Client: How does a small protein grip a surface where lysines and glutamates crowd around exposed strand edges? Water competes for all those charges and backbone groups. My target is a PPC domain-containing protein from the Microgenomates group.

Target sequence: MFYQKIDNSNFLIRVERGEEILSCLKKFCLKLKIKSGFFYGLGALDRVILANYNVSEKKYLEKKFKKSYELTNITGNISFFENDIVIHAHGTLADEKMMVVGGHFVEGVISGTAELYLTALPIKIFKKYDKETGLKLMDLSEKV

Starting minibinder, 64 residues: QALFLNEDDDTLRLDADADNSSYGPTEAALRLRIRLAREFPGTSYFDADDADFYERLYERYFAR

Structure prediction before any mutation:
Amino acid sequence: MFYQKIDNSNFLIRVERGEEILSCLKKFCLKLKIKSGFFYGLGALDRVILANYNVSEKKYLEKKFKKSYELTNITGNISFFENDIVIHAHGTLADEKMMVVGGHFVEGVISGTAELYLTALPIKIFKKYDKETGLKLMDLSEKV
Amino acid sequence: QALFLNEDDDTLRLDADADNSSYGPTEAALRLRIRLAREFPGTSYFDADDADFYERLYERYFAR
């Protein structure tokens, strides 16, 4: 993976062929001591797992895709759960017929390239387990 | 909770819990995927290469 620091808050990232995008991004965030942030990007993948979450059952349904796809978008955020960095991402894939699928982004191996823009925030943001949804929700201080 | 294999084409159903995160890869999640790929080889979801794939991910990004 290559990156370029634009300033203290802004990074350009290029994920190389054969790398798994989320694992690679997690390693980057640990090395650069990223406290929290948002990212988005695009690329090309040849191994992907997407998921859908059923709130009533509190279950994920994962689906594996093992062919070439355009990653038309990936959007996510970076925060902490307890002492670990967590990456919450969603994405959409387009196949050779321009048919599109999307969901919670679990895993993706780069076939060509992936290019990401990351905005780092200067504070740690935490997620907290929520019993009602069964999800780790972003724990923010103010309510409107 | 752990991942549970259902017999569907290219799908896996899993129970969510407070400690099981689909929020990016964790060491625990990769260890579980290695175990499942070894226990259920040749299924629609886990093929013969999946155990090696997850082992390489673990070694590259999580092993010391």
């Amino acid at each position: 993976m290559f990156y370029q620091k634009i300033d203290n808050s802004n990074f350009l990232i290029r994920v190389e062929r054969g790398e798994e995008i989320l694992s690679c991004l997690k390693k980057f965030c640990l090395k650069l001591k990223i406290k929290s942030g948002f990212f988005y990007g695009l690329g090309a993948l040849d191994r992907v797992i997407l998921a859908n979450y059923n709130v009533s059952e509190k279950k994920y349904l994962e689906k594996k895709f093992k062919k070439s796809y355009e990653l038309t978008n990936i959007t996510g955020n970076i925060s902490f759960f307890e002492n670990d960095i967590v990456i919450h991402a969603h994405g959409t894939l387009a196949d050779e017929k321009m048919m599109v699928v999307g969901g919670h982004f679990v895993e993706g191996v780069i076939s060509g390239t992936a290019e990401l823009y990351l905005t780092a925030l200067p504070i740690k943001i935490f997620k907290k387990y929520d019993k009602e949804t069964g999800l780790k929700l972003m724990d923010l201080s103010e309510k409107v | 909770q752990a991942l549970f294999l259902n017999e569907d084409d290219d799908t896996l159903r899993l129970d969510a819990d407070a400690d099981n995160s689909s929020y990016g890869p964790t060491e625990a999640a990769l260890r579980l995927r290695i175990r499942l790929a070894r226990e259920f080889p040749g299924t629609s979801y886990f093929d013969a290469d999946d155990a090696d794939f997850y082992e390489r991910l673990y070694e590259r990004y999580f092993a010391r």

Consultant: The binder has to replace the interactions with water that it displaces. This one pairs its second strand with the target's backbone around Y60 and E62, sets a loop against target I87, and lays its second helix over a charged patch. All structures and binding changes here come from computational prediction, not measurement. We compare each candidate with the reference, the best design so far. Mutations are always in the binder.

Client: Is binding preserved in the candidate with L14D and F62E?

Consultant: No, predicted binding is greatly reduced, with no reliable bound arrangement. In the reference, L14 rests against target E62 and F62 against target K26. Aspartate beside that glutamate may be repelled, though either mutation could be responsible.

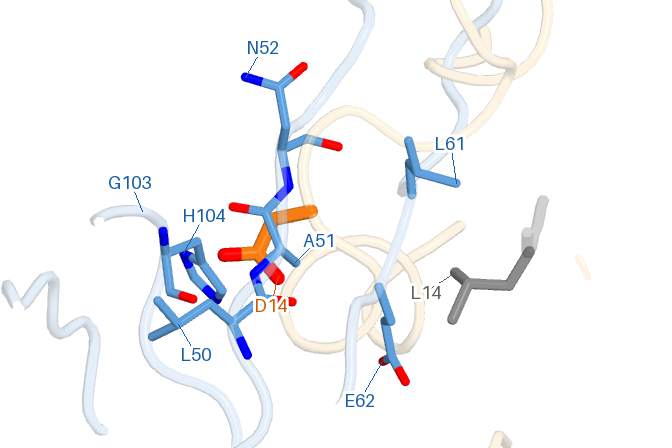
L14D overlaid on the reference pose near target L61, E62 and H104, with the old side chain gray, the new one orange and target residues blue. Only one of the repeated predictions is pictured each time, with dashes for its possible hydrogen bonds; a bond that most other predictions lack is treated as absent in the text.

Client: Do D10E, L12M, R33S and D50Y help or hurt?

Consultant: They hurt badly in the prediction, which cannot place the binder with confidence. A likely cost is removing the salt bridges from R33 to target E62 and from D50 to target R47, K64 and K66.

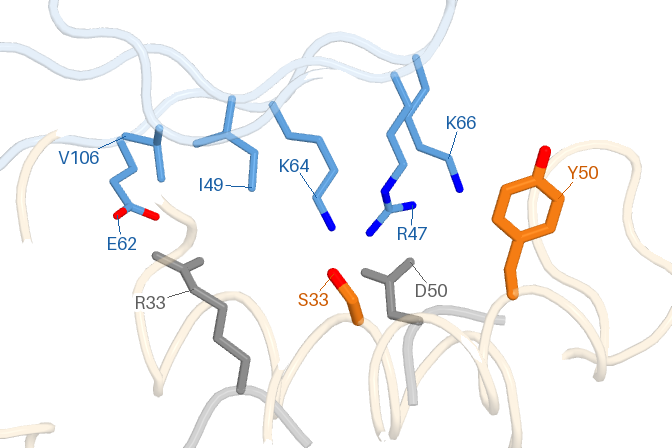
D50Y and R33S overlaid on the reference pose near target R47, E62, K64 and K66.

Client: Say whether D47W with Y61R raises binding.

Consultant: It doesn't; it sharply lowers predicted binding and leaves the docking uncertain. Tryptophan cannot replace D47's salt bridge to target K66, and arginine may fit poorly where Y61's ring lies against target S23, C24 and K27.

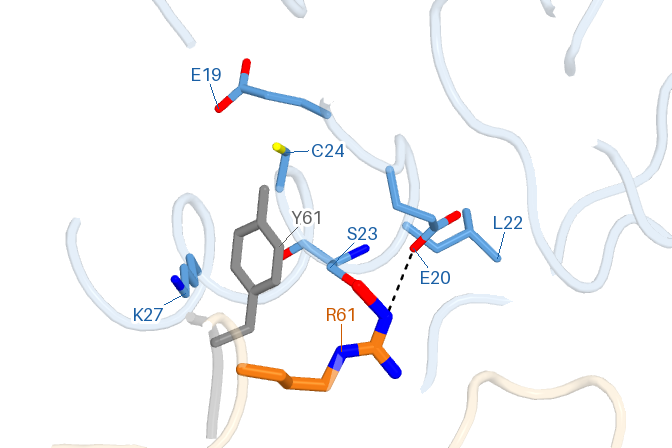
Y61R beside target E19, S23, C24 and K27.

Client: If we swap in R13V and F53Y, does the binder hold on any differently?

Consultant: Yes, it is predicted to hold on better, and this becomes the reference. Binder Y53 keeps the ring's contacts with target R47, E107 and V109 and adds a hydrogen bond to E107. Valine, which suits strands, still touches target K59. Either may outweigh the lost salt bridges, from R13 to target E57 and D50 to target K66.

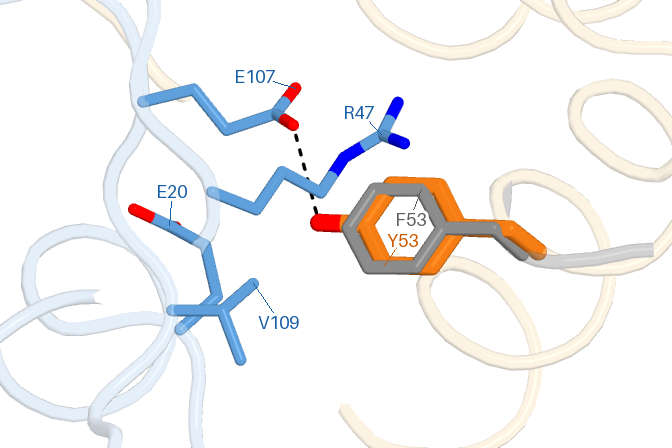
F53Y beside target R47, E107 and V109.

Client: Is Y23K with R33Y an upgrade over that reference?

Consultant: No, it's a large predicted downgrade, and no convincing complex emerges. Binder Y23 nestles against target V86, H88, K127 and K136, where another lysine could meet repulsion. R33Y also removes the charge that pairs with target E62.

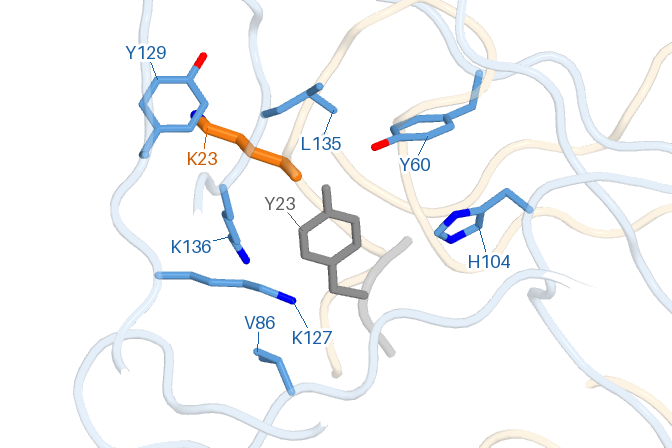
Y23K overlaid on the reference pose near target V86, K127 and K136.

Client: Does binding survive Y45E with D50N?

Consultant: No, it is expected to fall steeply, and the binder's placement is unclear. Its loop residue Y45 lies along target E62, K63 and K64, hydrogen-bonding to E62, which a glutamate might repel. Neutral asparagine cannot reproduce D50's salt bridges to target R47 and K64.

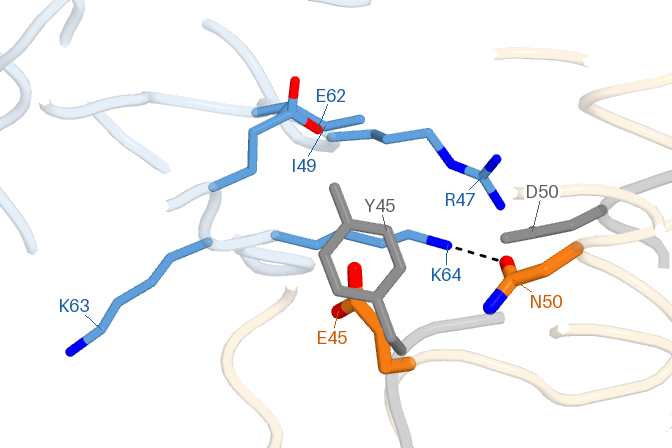
Y45E and D50N beside target R47, E62 and K64.

Client: Does D10E with V13K help or hurt?

Consultant: Neither, by the prediction, so the reference stays. Binder K13 gains a salt bridge to target E57 and touches target L61, while position 10 loses its backbone hydrogen bond to target K64. The effects may cancel, or both may be small.

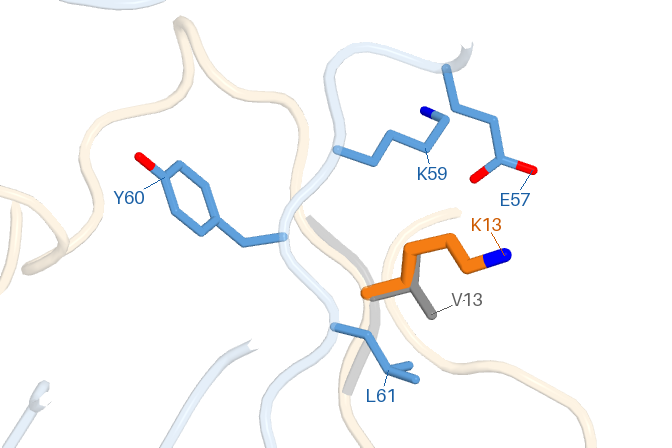
V13K beside target E57, K59 and L61.

Client: Tell me whether V13W with F62W raises binding.

Consultant: It doesn't; modelled binding drops. Binder W13 touches target L61 as well as K59, and W62 meets target K26 as phenylalanine does. These contacts don't explain the loss.

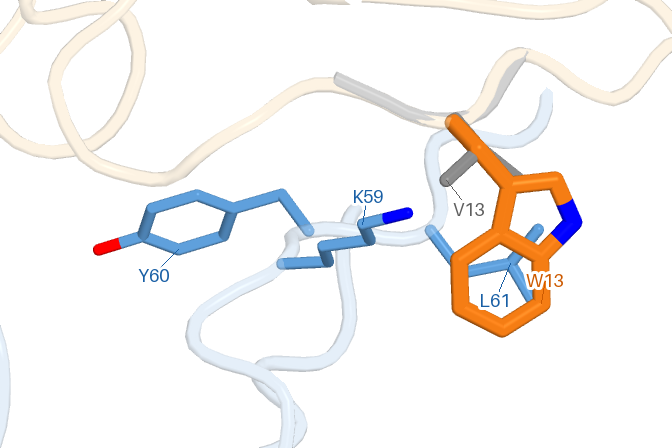
V13W beside target K59, Y60 and L61.

Client: With S22G and A29S, does the grip change?

Consultant: Yes, the predicted grip improves, and both carry forward. Binder G22 keeps the backbone hydrogen bond to target H104 but sheds serine's packing against target Y60 and H104. Position 29, in the first helix, has no consistent target contact either way. Glycine may let the loop settle more comfortably, but the contacts offer no clear reason.

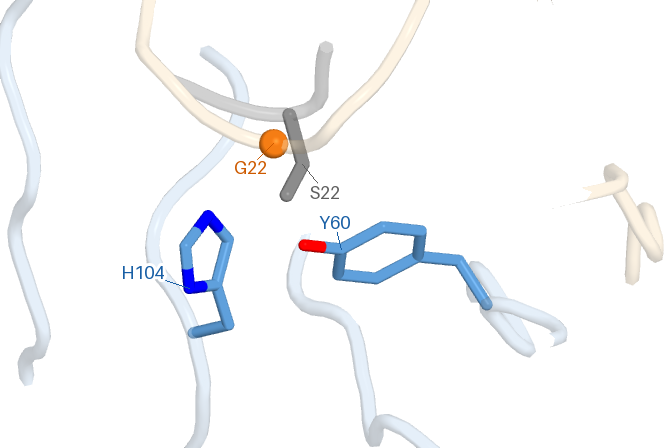
S22G beside target Y60 and H104.

Client: Is the candidate with D15N, P25A, R33Q and Y61K an upgrade?

Consultant: No, it's a major computed downgrade, without a trustworthy pose. It removes the charges that pair with target K59 and E62, the proline against target L22 and S23, and the ring against target C24. The blame can't be divided among them.

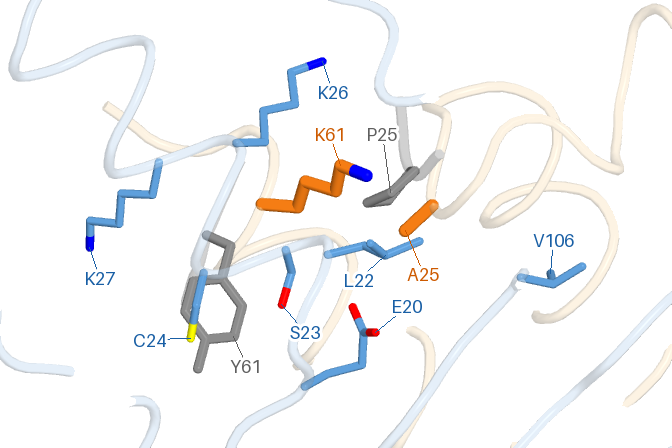
Y61K and P25A beside target L22, S23, C24 and K27.

Client: Is binding preserved with L12F and Y53T?

Consultant: No, it's predicted to be much reduced. Binder F12 keeps the backbone bond to target E62, but T53 only grazes target R47 and loses target E107 and V109. Threonine is probably too short to stand in for the ring. Binder Y61 also loses its hydrogen bond to target E19.

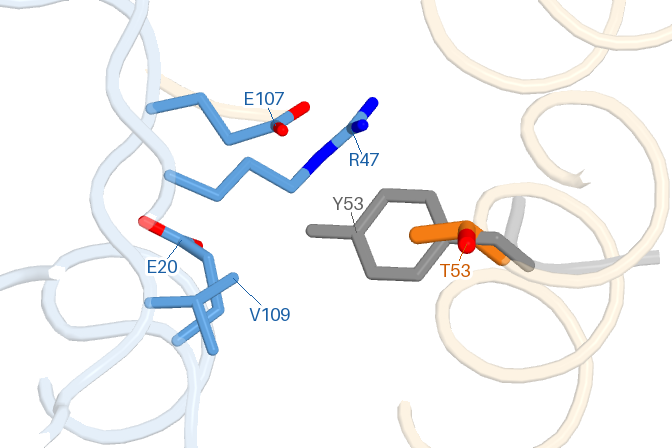
Y53T beside target R47, E107 and V109.

Client: Do L14I and Y23D help or hurt?

Consultant: Neither; computed binding is about level, and the reference stands. Binder I14 retains the backbone bond to target Y60. D23 gives up tyrosine's packing against target H88 and K127 but forms a salt bridge with target K136, plausibly an even trade.

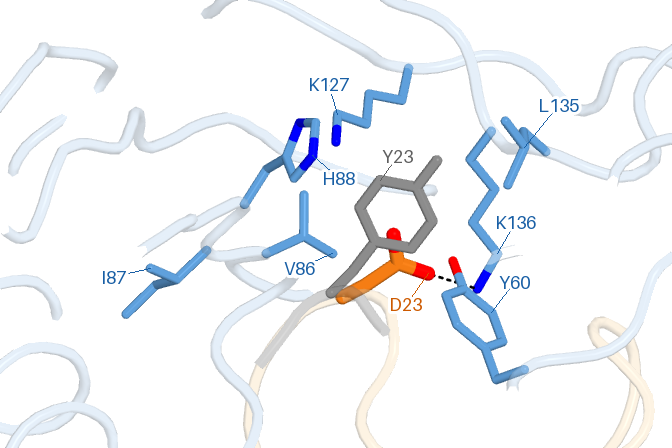
Y23D beside target V86, H88, K127 and K136.

Client: Say whether L14I and Y23D raise binding when joined by D15P and L57R.

Consultant: They do in the prediction, and all four enter the reference. Where L57 simply touches target E20, R57 forms salt bridges with target E20 and E107 and a hydrogen bond with target S23. D23 pairs with target K127 and K136, while P15 forfeits the bridge to target K59. Since L14I and Y23D alone are neutral, the added pair seems to matter, with arginine the more obvious contributor.

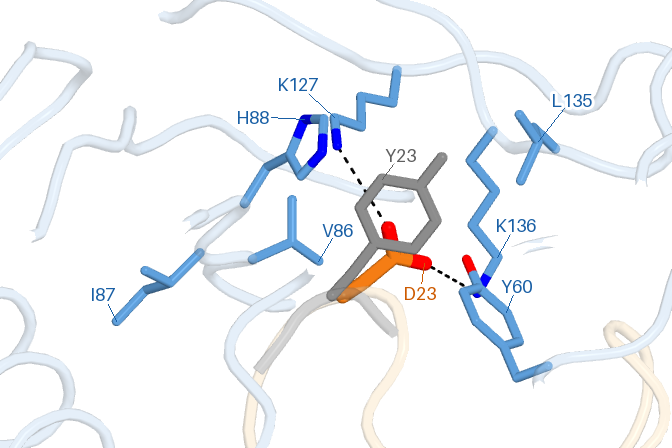
Y23D beside target I87, K127 and K136.

Client: If we swap in F46L and R60V, does the binder hold differently?

Consultant: Yes, it loses much of its predicted hold, and its position becomes uncertain. Binder F46 only brushes target K64, whereas R60 pairs with target E19. Losing that salt bridge may be the cause, though F46 could support the binder's own fold.

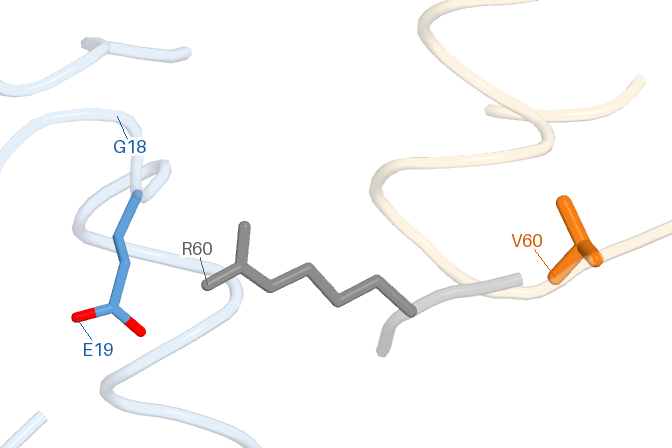
R60V overlaid on the reference pose near target G18 and E19.

Client: Are I14L, A16W, D47L and R57K together an upgrade?

Consultant: No, they're a steep predicted downgrade. Binder L14 keeps its backbone bond, W16 adds contacts with target Y60 and G134, and K57 keeps arginine's salt bridges. However, D47's bridge to target K66 disappears, as do the hydrogen bonds from position 57 to target S23 and from Y54 to target E107. Those polar losses may outweigh the added packing.

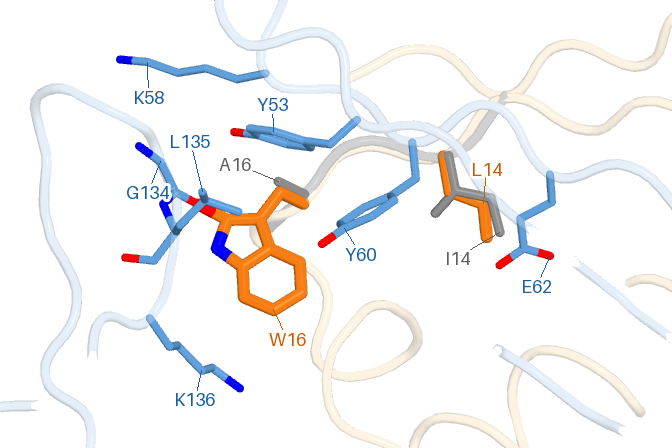
A16W and I14L beside target K58, Y60 and G134.

Client: Is binding maintained with V13S, I14R, R33S and F46Y?

Consultant: No, modelled binding is far weaker. Binder S33 no longer reaches target E62, and Y45 stops packing against it. R14 forms its own salt bridge to that glutamate, apparently without compensating. S13 scarcely meets target K59, and position 46 remains peripheral.

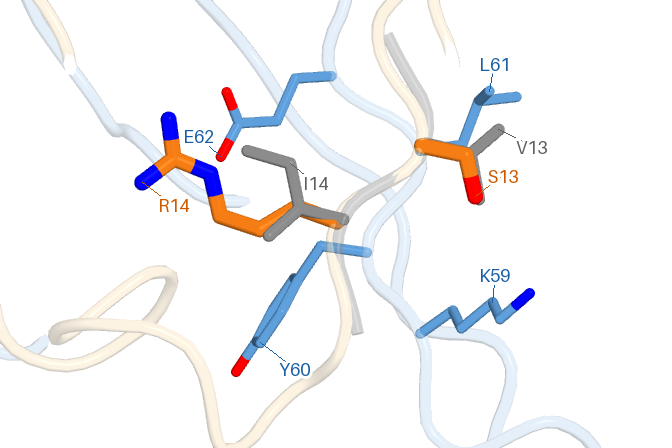
I14R and V13S beside target K59, Y60 and E62.

Client: Does L3A with Y45F help or hurt?

Consultant: It helps predicted binding, giving a new reference. Binder F45 loses tyrosine's hydrogen bond to target E62, but still lies along target E62, K63 and K64 and now touches target I49. That suggests the ring matters more than its hydroxyl. Position 3 makes no lasting target contact, although an indirect contribution is possible.

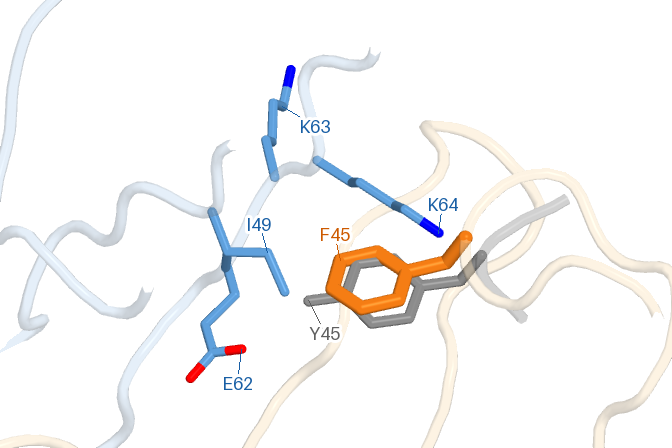
Y45F beside target I49, E62, K63 and K64.

Client: Tell me whether I14F with R33W raises binding.

Consultant: It doesn't; expected binding falls a long way. Binder F14 adds packing against target Y60 and E62, and W33 against target I49, E62 and V106, but arginine's salt bridge is gone. Surrounding that glutamate with rings while removing its countercharge is probably costly.

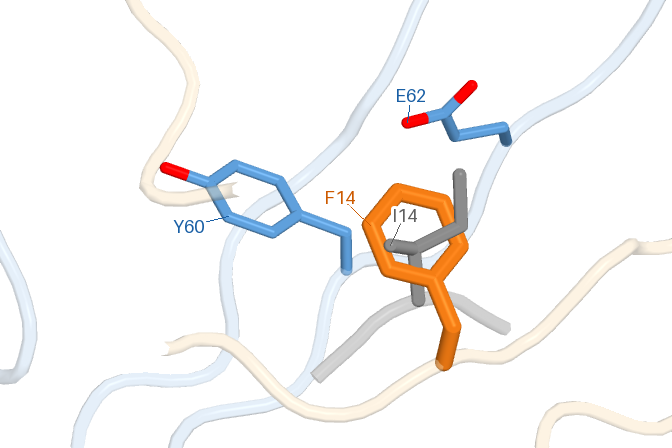
I14F beside target Y60 and E62.

Client: With G24F and F62W swapped in, is the hold any different?

Consultant: Yes, it's predicted to be far looser. Binder F24 reaches target H104 and V106, but neighbouring D23 loses its backbone bond to target I87, suggesting that bulk distorts the loop. W62 still touches target K26; it also appears in an earlier losing candidate and may share the blame.

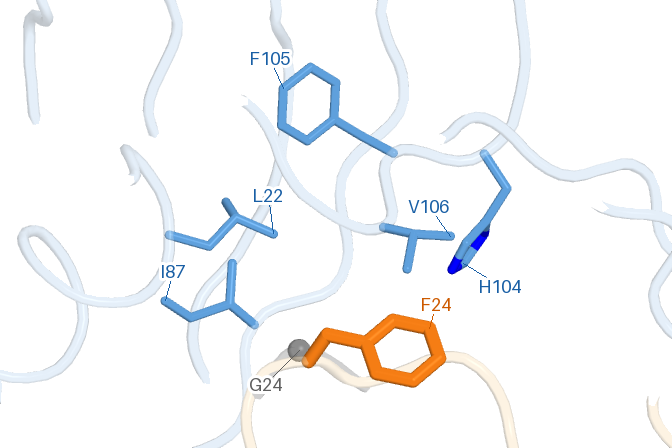
G24F beside target I87, H104 and V106.

Client: Which design comes out best overall?

Consultant: The reference that takes in L3A and Y45F, with predicted binding far better than the start and a confidently modelled interface. It also carries R13V, L14I, D15P, S22G, Y23D, A29S, F53Y and L57R.

Its sequence: QAAFLNEDDDTLVIPADADNSGDGPTEASLRLRIRLAREFPGTSFFDADDADYYERRYERYFAR

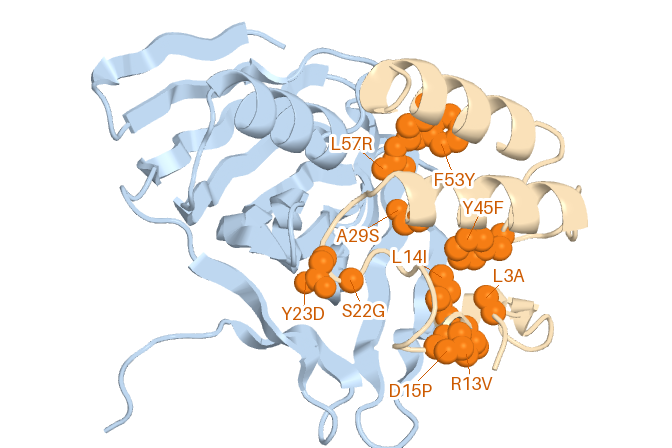
The whole final complex, with the target pale blue, the binder pale orange and side chains that differ from the start as orange spheres.

Client: So what does this target want from a binder?

Consultant: The predictions favor backbone pairing surrounded by matched charges. Binder positions 12, 14 and 16 bond to the backbone of target E62, Y60 and K58, and position 14 accepts leucine or isoleucine. In the loop against target H104 and I87, the favored design has glycines at 22 and 24, with tyrosine or aspartate workable between them.

Positive side chains at binder 33, 57 and 60 meet the target's glutamates: E62, the E20 and E107 pair, and E19, respectively. Aspartates at binder 23, 47 and 50 answer the target's lysines and R47. Aromatic rings at binder 45, 53, 54, 61 and 62 supply packing, with the tyrosines at 53 and 54 also hydrogen-bonding to target E107.

The predictions disfavor replacing binder R33 or D50, putting charges at 14, 45 or 61, shrinking 53, and adding bulk at 24 or 62. Because the mutations come in groups, each of these is an inference. Across the candidates, the favored route keeps backbone bonds and key charge partners intact, since extra contact from a larger side chain often comes with weaker predicted binding.